Engineer: An arginine juts from a helix in the middle of this site on the RNA-binding protein KhpA, from an unclassified Elusimicrobiota bacterium. The target sequence is: MKDVLMYIIGSLVENPQAVKVGVAEDGDVVRFKLEVASSDRGKVIGKEGRVVKSIRTVLQTAAARQNKKVYLDID

The starting antibody Fv is: VH: EVQLVESGGGLVQPGGSLRLSCATSGFTLSGYHMSWVRQPPGKALEWLGFIRNEVDGSTTEYSASVKGRFSISRDNSQSILYLQMNTLRAEDSATYYCARSNYDDRALEYWGQGTSVTVSS VL: DIVMTQSPSSLAVSAGEKVTMSCKSSQSLLDEDLDDNYLAWYQQKPGQSPKLLIYWAPVRESGVPDRFTGSGSGTDFTLTINGVQAEDLAVYYCKQSYDGNTFGGGTKLELK

Analyst: Every structure and binding effect here comes from computation rather than measurement. H: and L: mark the binder's heavy and light chains, each numbered sequentially; target residues have no prefix.

Engineer: Does binding get worse or better with H:V55T?

Analyst: Most likely neither, by prediction. In CDR-H2, threonine rests against Lys47 just as the similarly shaped valine does. Only improvements enter the parent sequence, so valine stays.

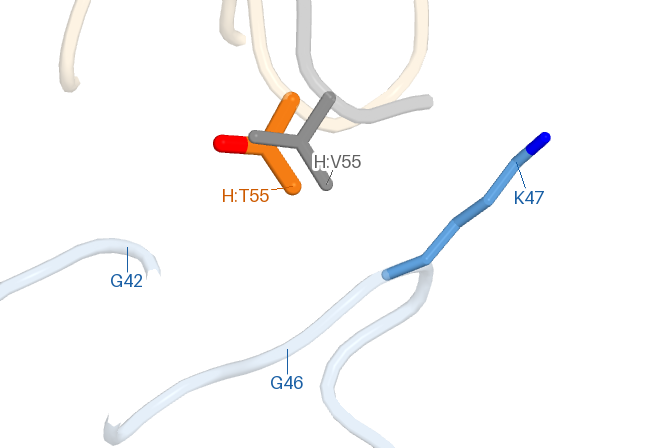
H:V55T near Gly42, Gly46 and Lys47, with the old side chain gray, the new one orange and target residues blue. The close-ups each come from a single predicted structure, whose polar contacts are dashed; the discussion ignores those that don't recur across predictions.

Engineer: Would H:D56N bind any differently?

Analyst: Yes, more weakly in the model. Both CDR-H2 residues touch Glu48 and hydrogen-bond to its backbone, and L:Ser62 even gains a bond to Lys33. The contacts don't explain the loss; the missing negative charge might.

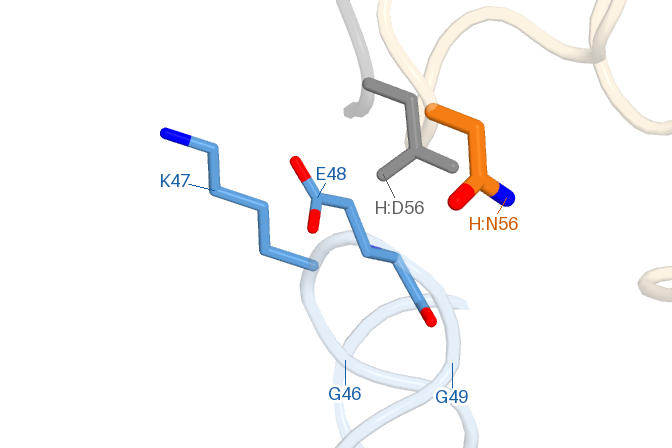
H:D56N beside Lys47, Glu48 and Gly49.

Engineer: True or false: H:S58D with H:E109Q binds about as well as the parent sequence.

Analyst: False; predicted binding improves, and both mutations carry forward. Neither position, in CDR-H2 and CDR-H3 respectively, holds a steady target contact before or after, and L:Asp36 loses its salt bridge to Arg56. The gain is unexplained, and neither mutation can take the credit.

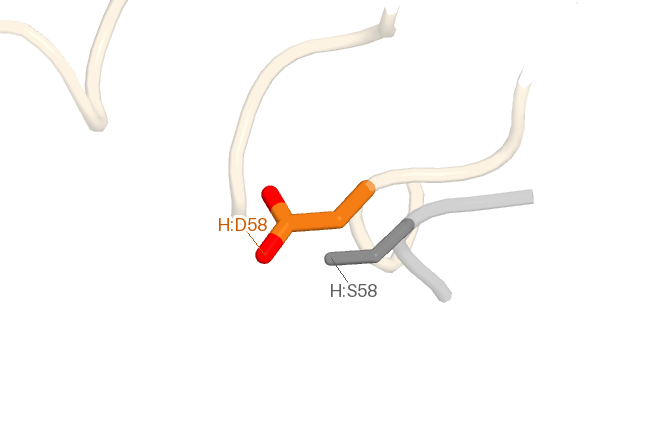
H:S58D, with no target residue close enough to draw.

Engineer: Does H:Y32H weaken the binder?

Analyst: No, computed binding is about unchanged. Either ring in CDR-H1 lies against Arg41. H:Tyr103 picks up Asp73 and L:Asp36 regains Arg56, without evident benefit.

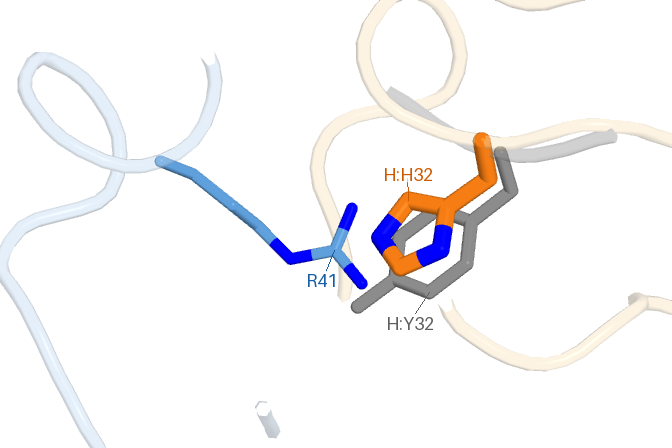
H:Y32H beside Arg41.

Engineer: Is L:L34K worse or better?

Analyst: Worse, the prediction says. This CDR-L1 leucine lies across Lys53, Arg56 and Thr57. Lysine keeps the backbone hydrogen bond to Lys69 but packs only against Lys53, and its charge probably suits this basic helix poorly. H:Asp104 also loses a salt bridge to Arg56, though L:Arg60 gains one to Asp26.

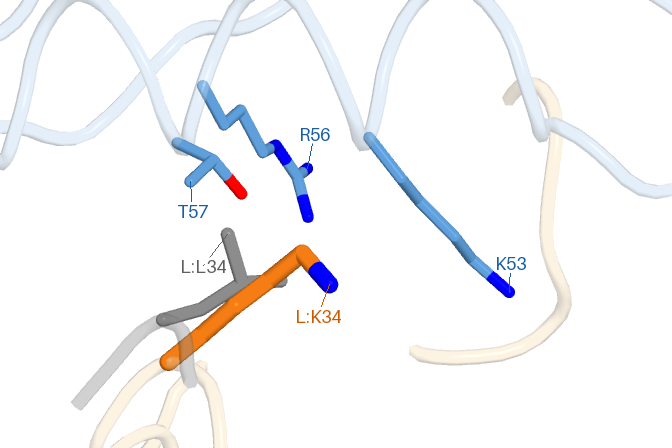
L:L34K beside Lys53, Arg56 and Thr57.

Engineer: Would H:R106K with H:Q109P change binding?

Analyst: Essentially no change is expected. In CDR-H3, lysine drops the arginine's salt bridge to Asp73, while position 109 still makes no lasting contact. L:Asp36 recovers its bridge to Arg56, which may compensate.

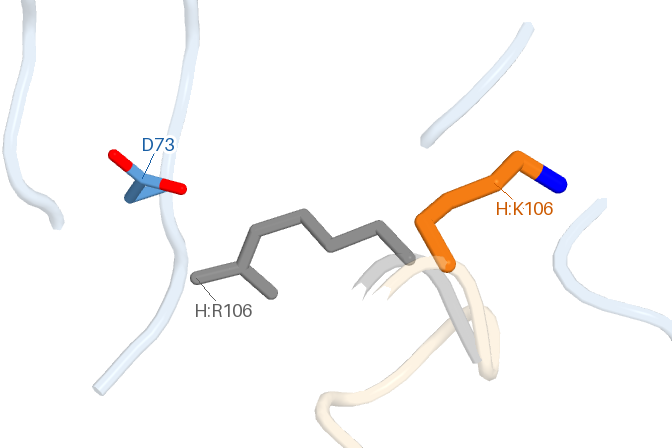
H:R106K near Asp73.

Engineer: H:D104T and the parent sequence bind about equally. True or false?

Analyst: False; it is predicted to bind better and is kept. The CDR-H3 aspartate forms a salt bridge with Arg56. Threonine instead nestles against Val52 and Arg56 and hydrogen-bonds to the Leu72 backbone, so its methyl and hydroxyl seem to suit this partly nonpolar spot. Elsewhere, H:Tyr103 bonds to the Gly49 backbone and L:Asp33 pairs with Lys53, although L:Trp56 leaves Arg56 and H:Asp105 comes near the like-charged Asp73.

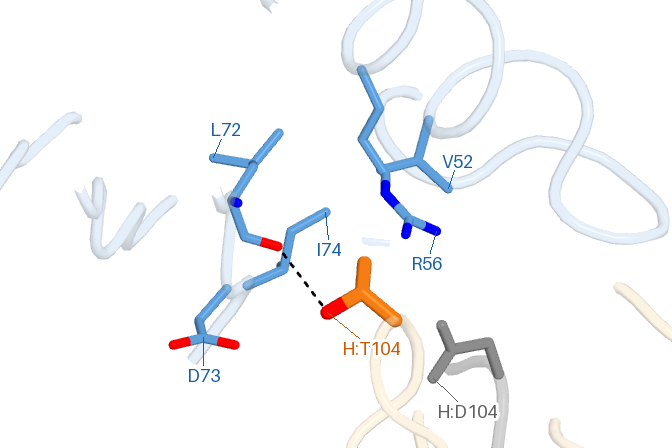
H:D104T among Val52, Arg56 and Leu72, with the old binder laid onto the new pose.

Engineer: Does L:L34E with L:P58A make a weaker binder?

Analyst: Yes, far weaker in the model. Glutamate keeps the backbone bond and bridges to Arg56, but gives up leucine's packing along the helix. Alanine in CDR-L2 loses proline's slight touch on Tyr71. H:Thr104 also leaves Val52, and L:Asp33 leaves Lys53. Lost packing is a plausible cause, though this round cannot separate the mutations.

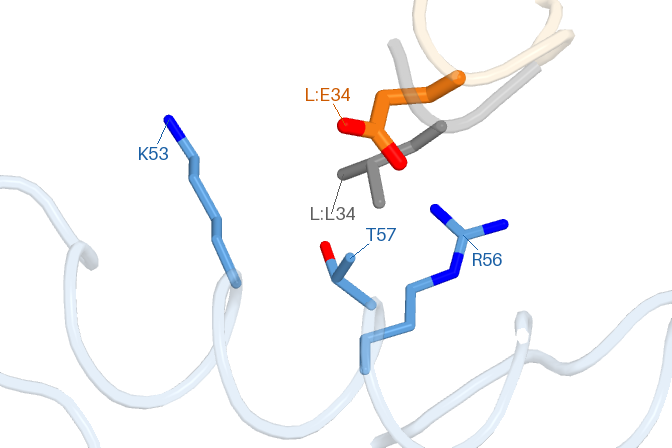
L:L34E beside Lys53, Arg56 and Thr57.

Engineer: Does binding get worse or better with L:P58W?

Analyst: Most likely worse, as computed. Where proline grazes Tyr71, tryptophan hydrogen-bonds to it and presses against Val29, Lys69 and Tyr71. But L:Trp56 trades Leu72 and Asp73 for Arg56, suggesting that the added bulk displaces a neighbor from the target's strand.

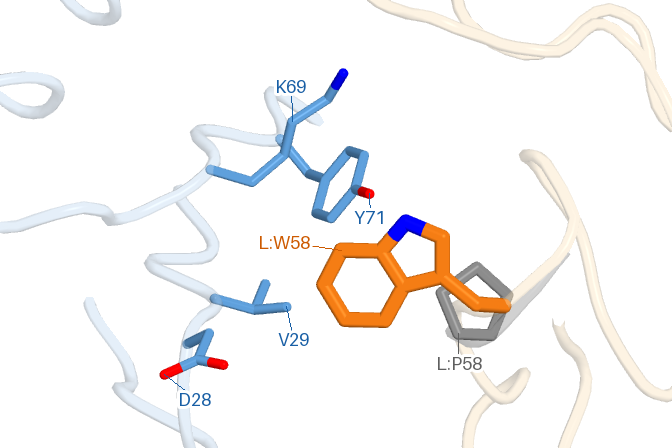
L:P58W near Val29, Lys69 and Tyr71.

Engineer: Would H:N53T with L:L34I bind any differently?

Analyst: Yes, weaker binding is predicted. Threonine in CDR-H2 loses a faint contact with Ile45. Isoleucine retains Lys53 and the backbone bond but misses Arg56 and Thr57. H:Tyr103 also leaves Val52, and L:Trp56 leaves Leu72 and Asp73. Leucine's shape may matter as well as its hydrophobicity, though either mutation could be responsible.

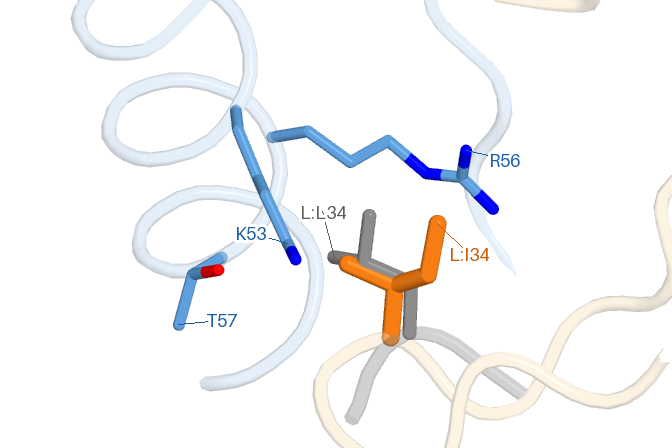
L:L34I beside Lys53, Arg56 and Thr57.

Engineer: True or false: H:D105S leaves binding about equal.

Analyst: False; modelled binding improves, and serine joins the parent sequence. It has no steady contact itself, but replacing this CDR-H3 aspartate probably relieves repulsion from Asp73. Nearby, H:Arg100 gains a salt bridge to Asp75, and H:Asn102 a hydrogen bond to Asp73.

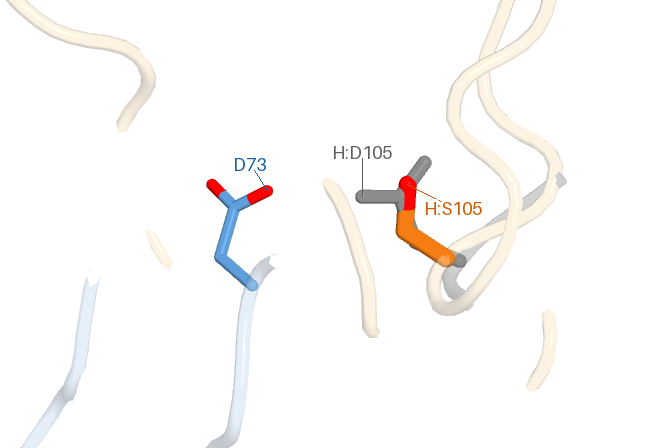
H:D105S near Asp73.

Engineer: Does L:R60G weaken binding?

Analyst: No, it is expected to stay level. This CDR-L2 arginine only brushes Asp26 and Arg31, and glycine still brushes Arg31, so there seems little to lose.

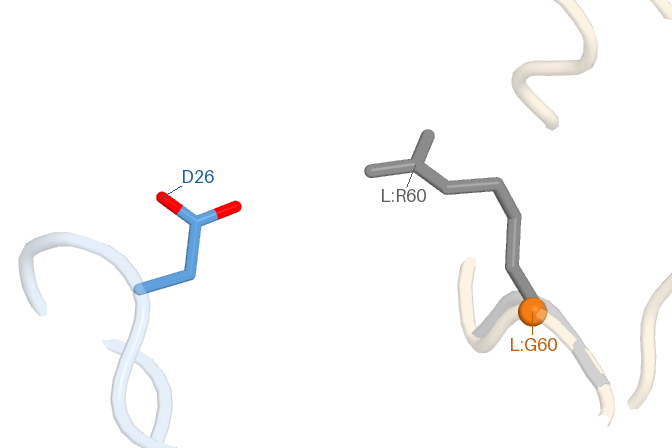
L:R60G near Asp26.

Engineer: Is L:D35N worse or better?

Analyst: Probably neither, by prediction. Both CDR-L1 residues bond to Lys69 through their backbone, which needs no side-chain charge.

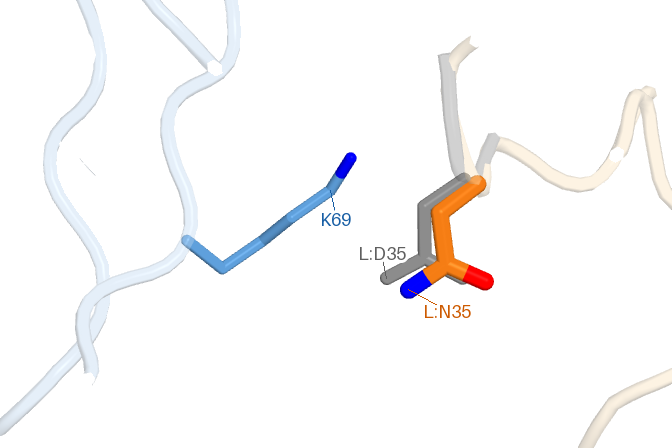
L:D35N beside Lys69.

Engineer: Would H:N102S with L:W56D change binding?

Analyst: No, essentially not in the model. Serine loses hydrogen bonds to Asp73 and the Ile74 backbone. Aspartate keeps Tyr71, loses tryptophan's packing against Leu72 and Asp73, and puts like charges together. H:Arg100, H:Thr104 and L:Tyr38 also lose contacts. New packing by L:Tyr55 and L:Pro58 hardly explains such tolerance.

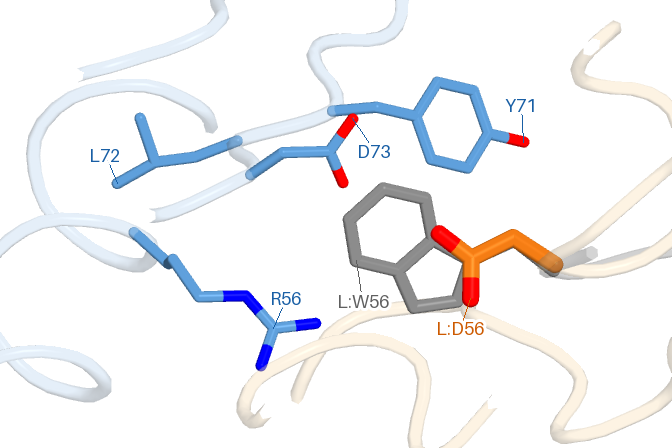
L:W56D near Tyr71, Leu72 and Asp73.

Engineer: L:D36E and the parent sequence bind about equally. True or false?

Analyst: False; it is computed to bind better and carries forward. Glutamate in CDR-L1 keeps the Arg56 salt bridge and Tyr71 packing, while the Lys69 bridge passes to L:Asp35. The H:Thr104 backbone gains a bond to Arg56, though L:Leu34 leaves Thr57. The extra length may let the loop's acids share these basic residues more comfortably.

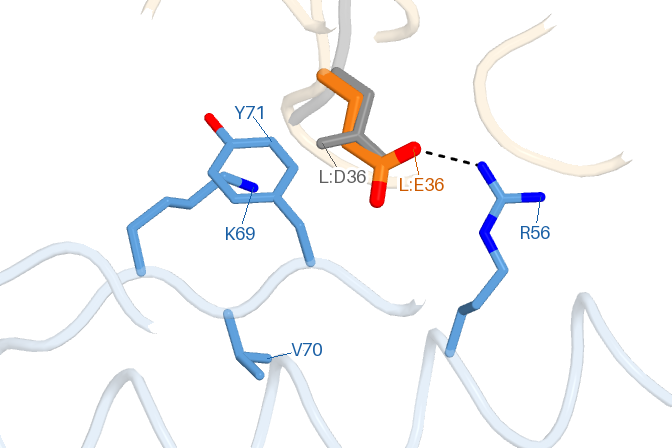
L:D36E among Arg56, Lys69 and Tyr71.

Engineer: Does H:D56N weaken this parent sequence?

Analyst: Yes, predicted binding falls again. This time asparagine loses the bond to the Glu48 backbone and only skims Ile45, Glu48 and Gly49, while H:Val55 leaves Lys47. Both rounds fit a preference for negative charge here.

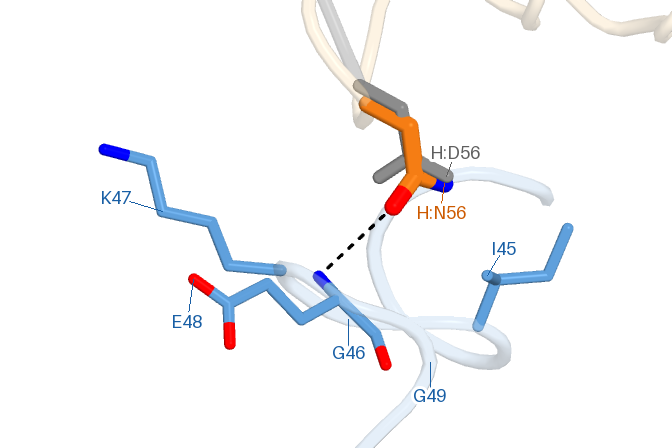
H:D56N near Ile45, Lys47, Glu48 and Gly49.

Engineer: Is H:Y103K with L:Y38F worse or better?

Analyst: Far worse, the prediction says. The CDR-H3 tyrosine covers Ile45, Gly49 and Val52 and bonds to the Gly49 backbone; lysine retains only Ile45. In CDR-L1, phenylalanine lacks the hydroxyl that bonds to Arg56. Either loss could dominate.

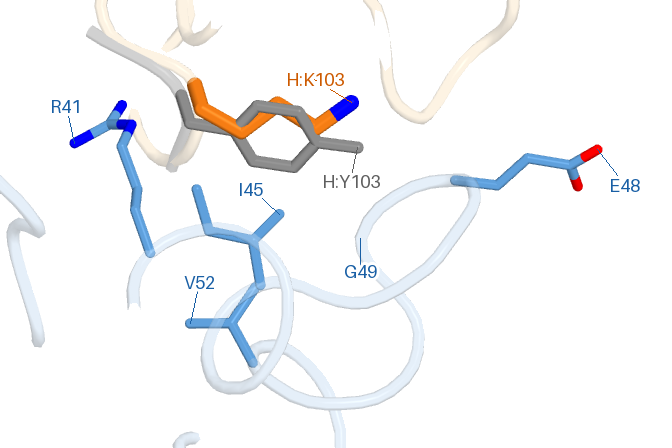
H:Y103K near Ile45, Gly49 and Val52.

Engineer: Which design comes out best?

Analyst: The one carrying H:S58D, H:D104T, H:D105S, H:E109Q and L:D36E. It is predicted to bind far better than the start, with a confidently modelled interface. Its sequence is: VH: EVQLVESGGGLVQPGGSLRLSCATSGFTLSGYHMSWVRQPPGKALEWLGFIRNEVDGDTTEYSASVKGRFSISRDNSQSILYLQMNTLRAEDSATYYCARSNYTSRALQYWGQGTSVTVSS VL: DIVMTQSPSSLAVSAGEKVTMSCKSSQSLLDEDLDENYLAWYQQKPGQSPKLLIYWAPVRESGVPDRFTGSGSGTDFTLTINGVQAEDLAVYYCKQSYDGNTFGGGTKLELK

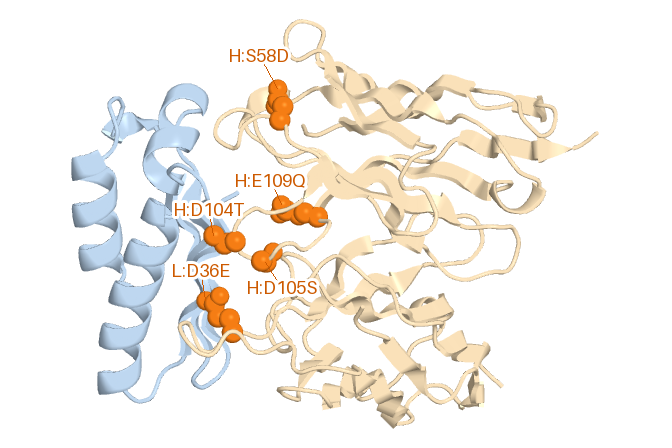
The final complex, with the target pale blue, the binder pale orange and side chains that differ from the start as orange spheres.

Engineer: What does this target want from a binder?

Analyst: The predictions favor close packing around Ile45, Val52 and Arg56, with a tyrosine at H:103, a small uncharged hydrogen-bonding residue at H:104 and leucine at L:34. They favor acids facing Lys53, Arg56 and Lys69, particularly glutamate at L:36, and aspartate at H:56 beside the Glu48 backbone. The L:Tyr38 hydroxyl may matter too, though its contribution is not separated from that of H:Tyr103. Near Asp73, they prefer neutral serine at H:105.

They disfavor aspartate at H:104 or H:105, tryptophan's bulk at L:58 and charge at L:34. An added contact or salt bridge is no assurance of better predicted binding, especially when existing packing is lost to make it.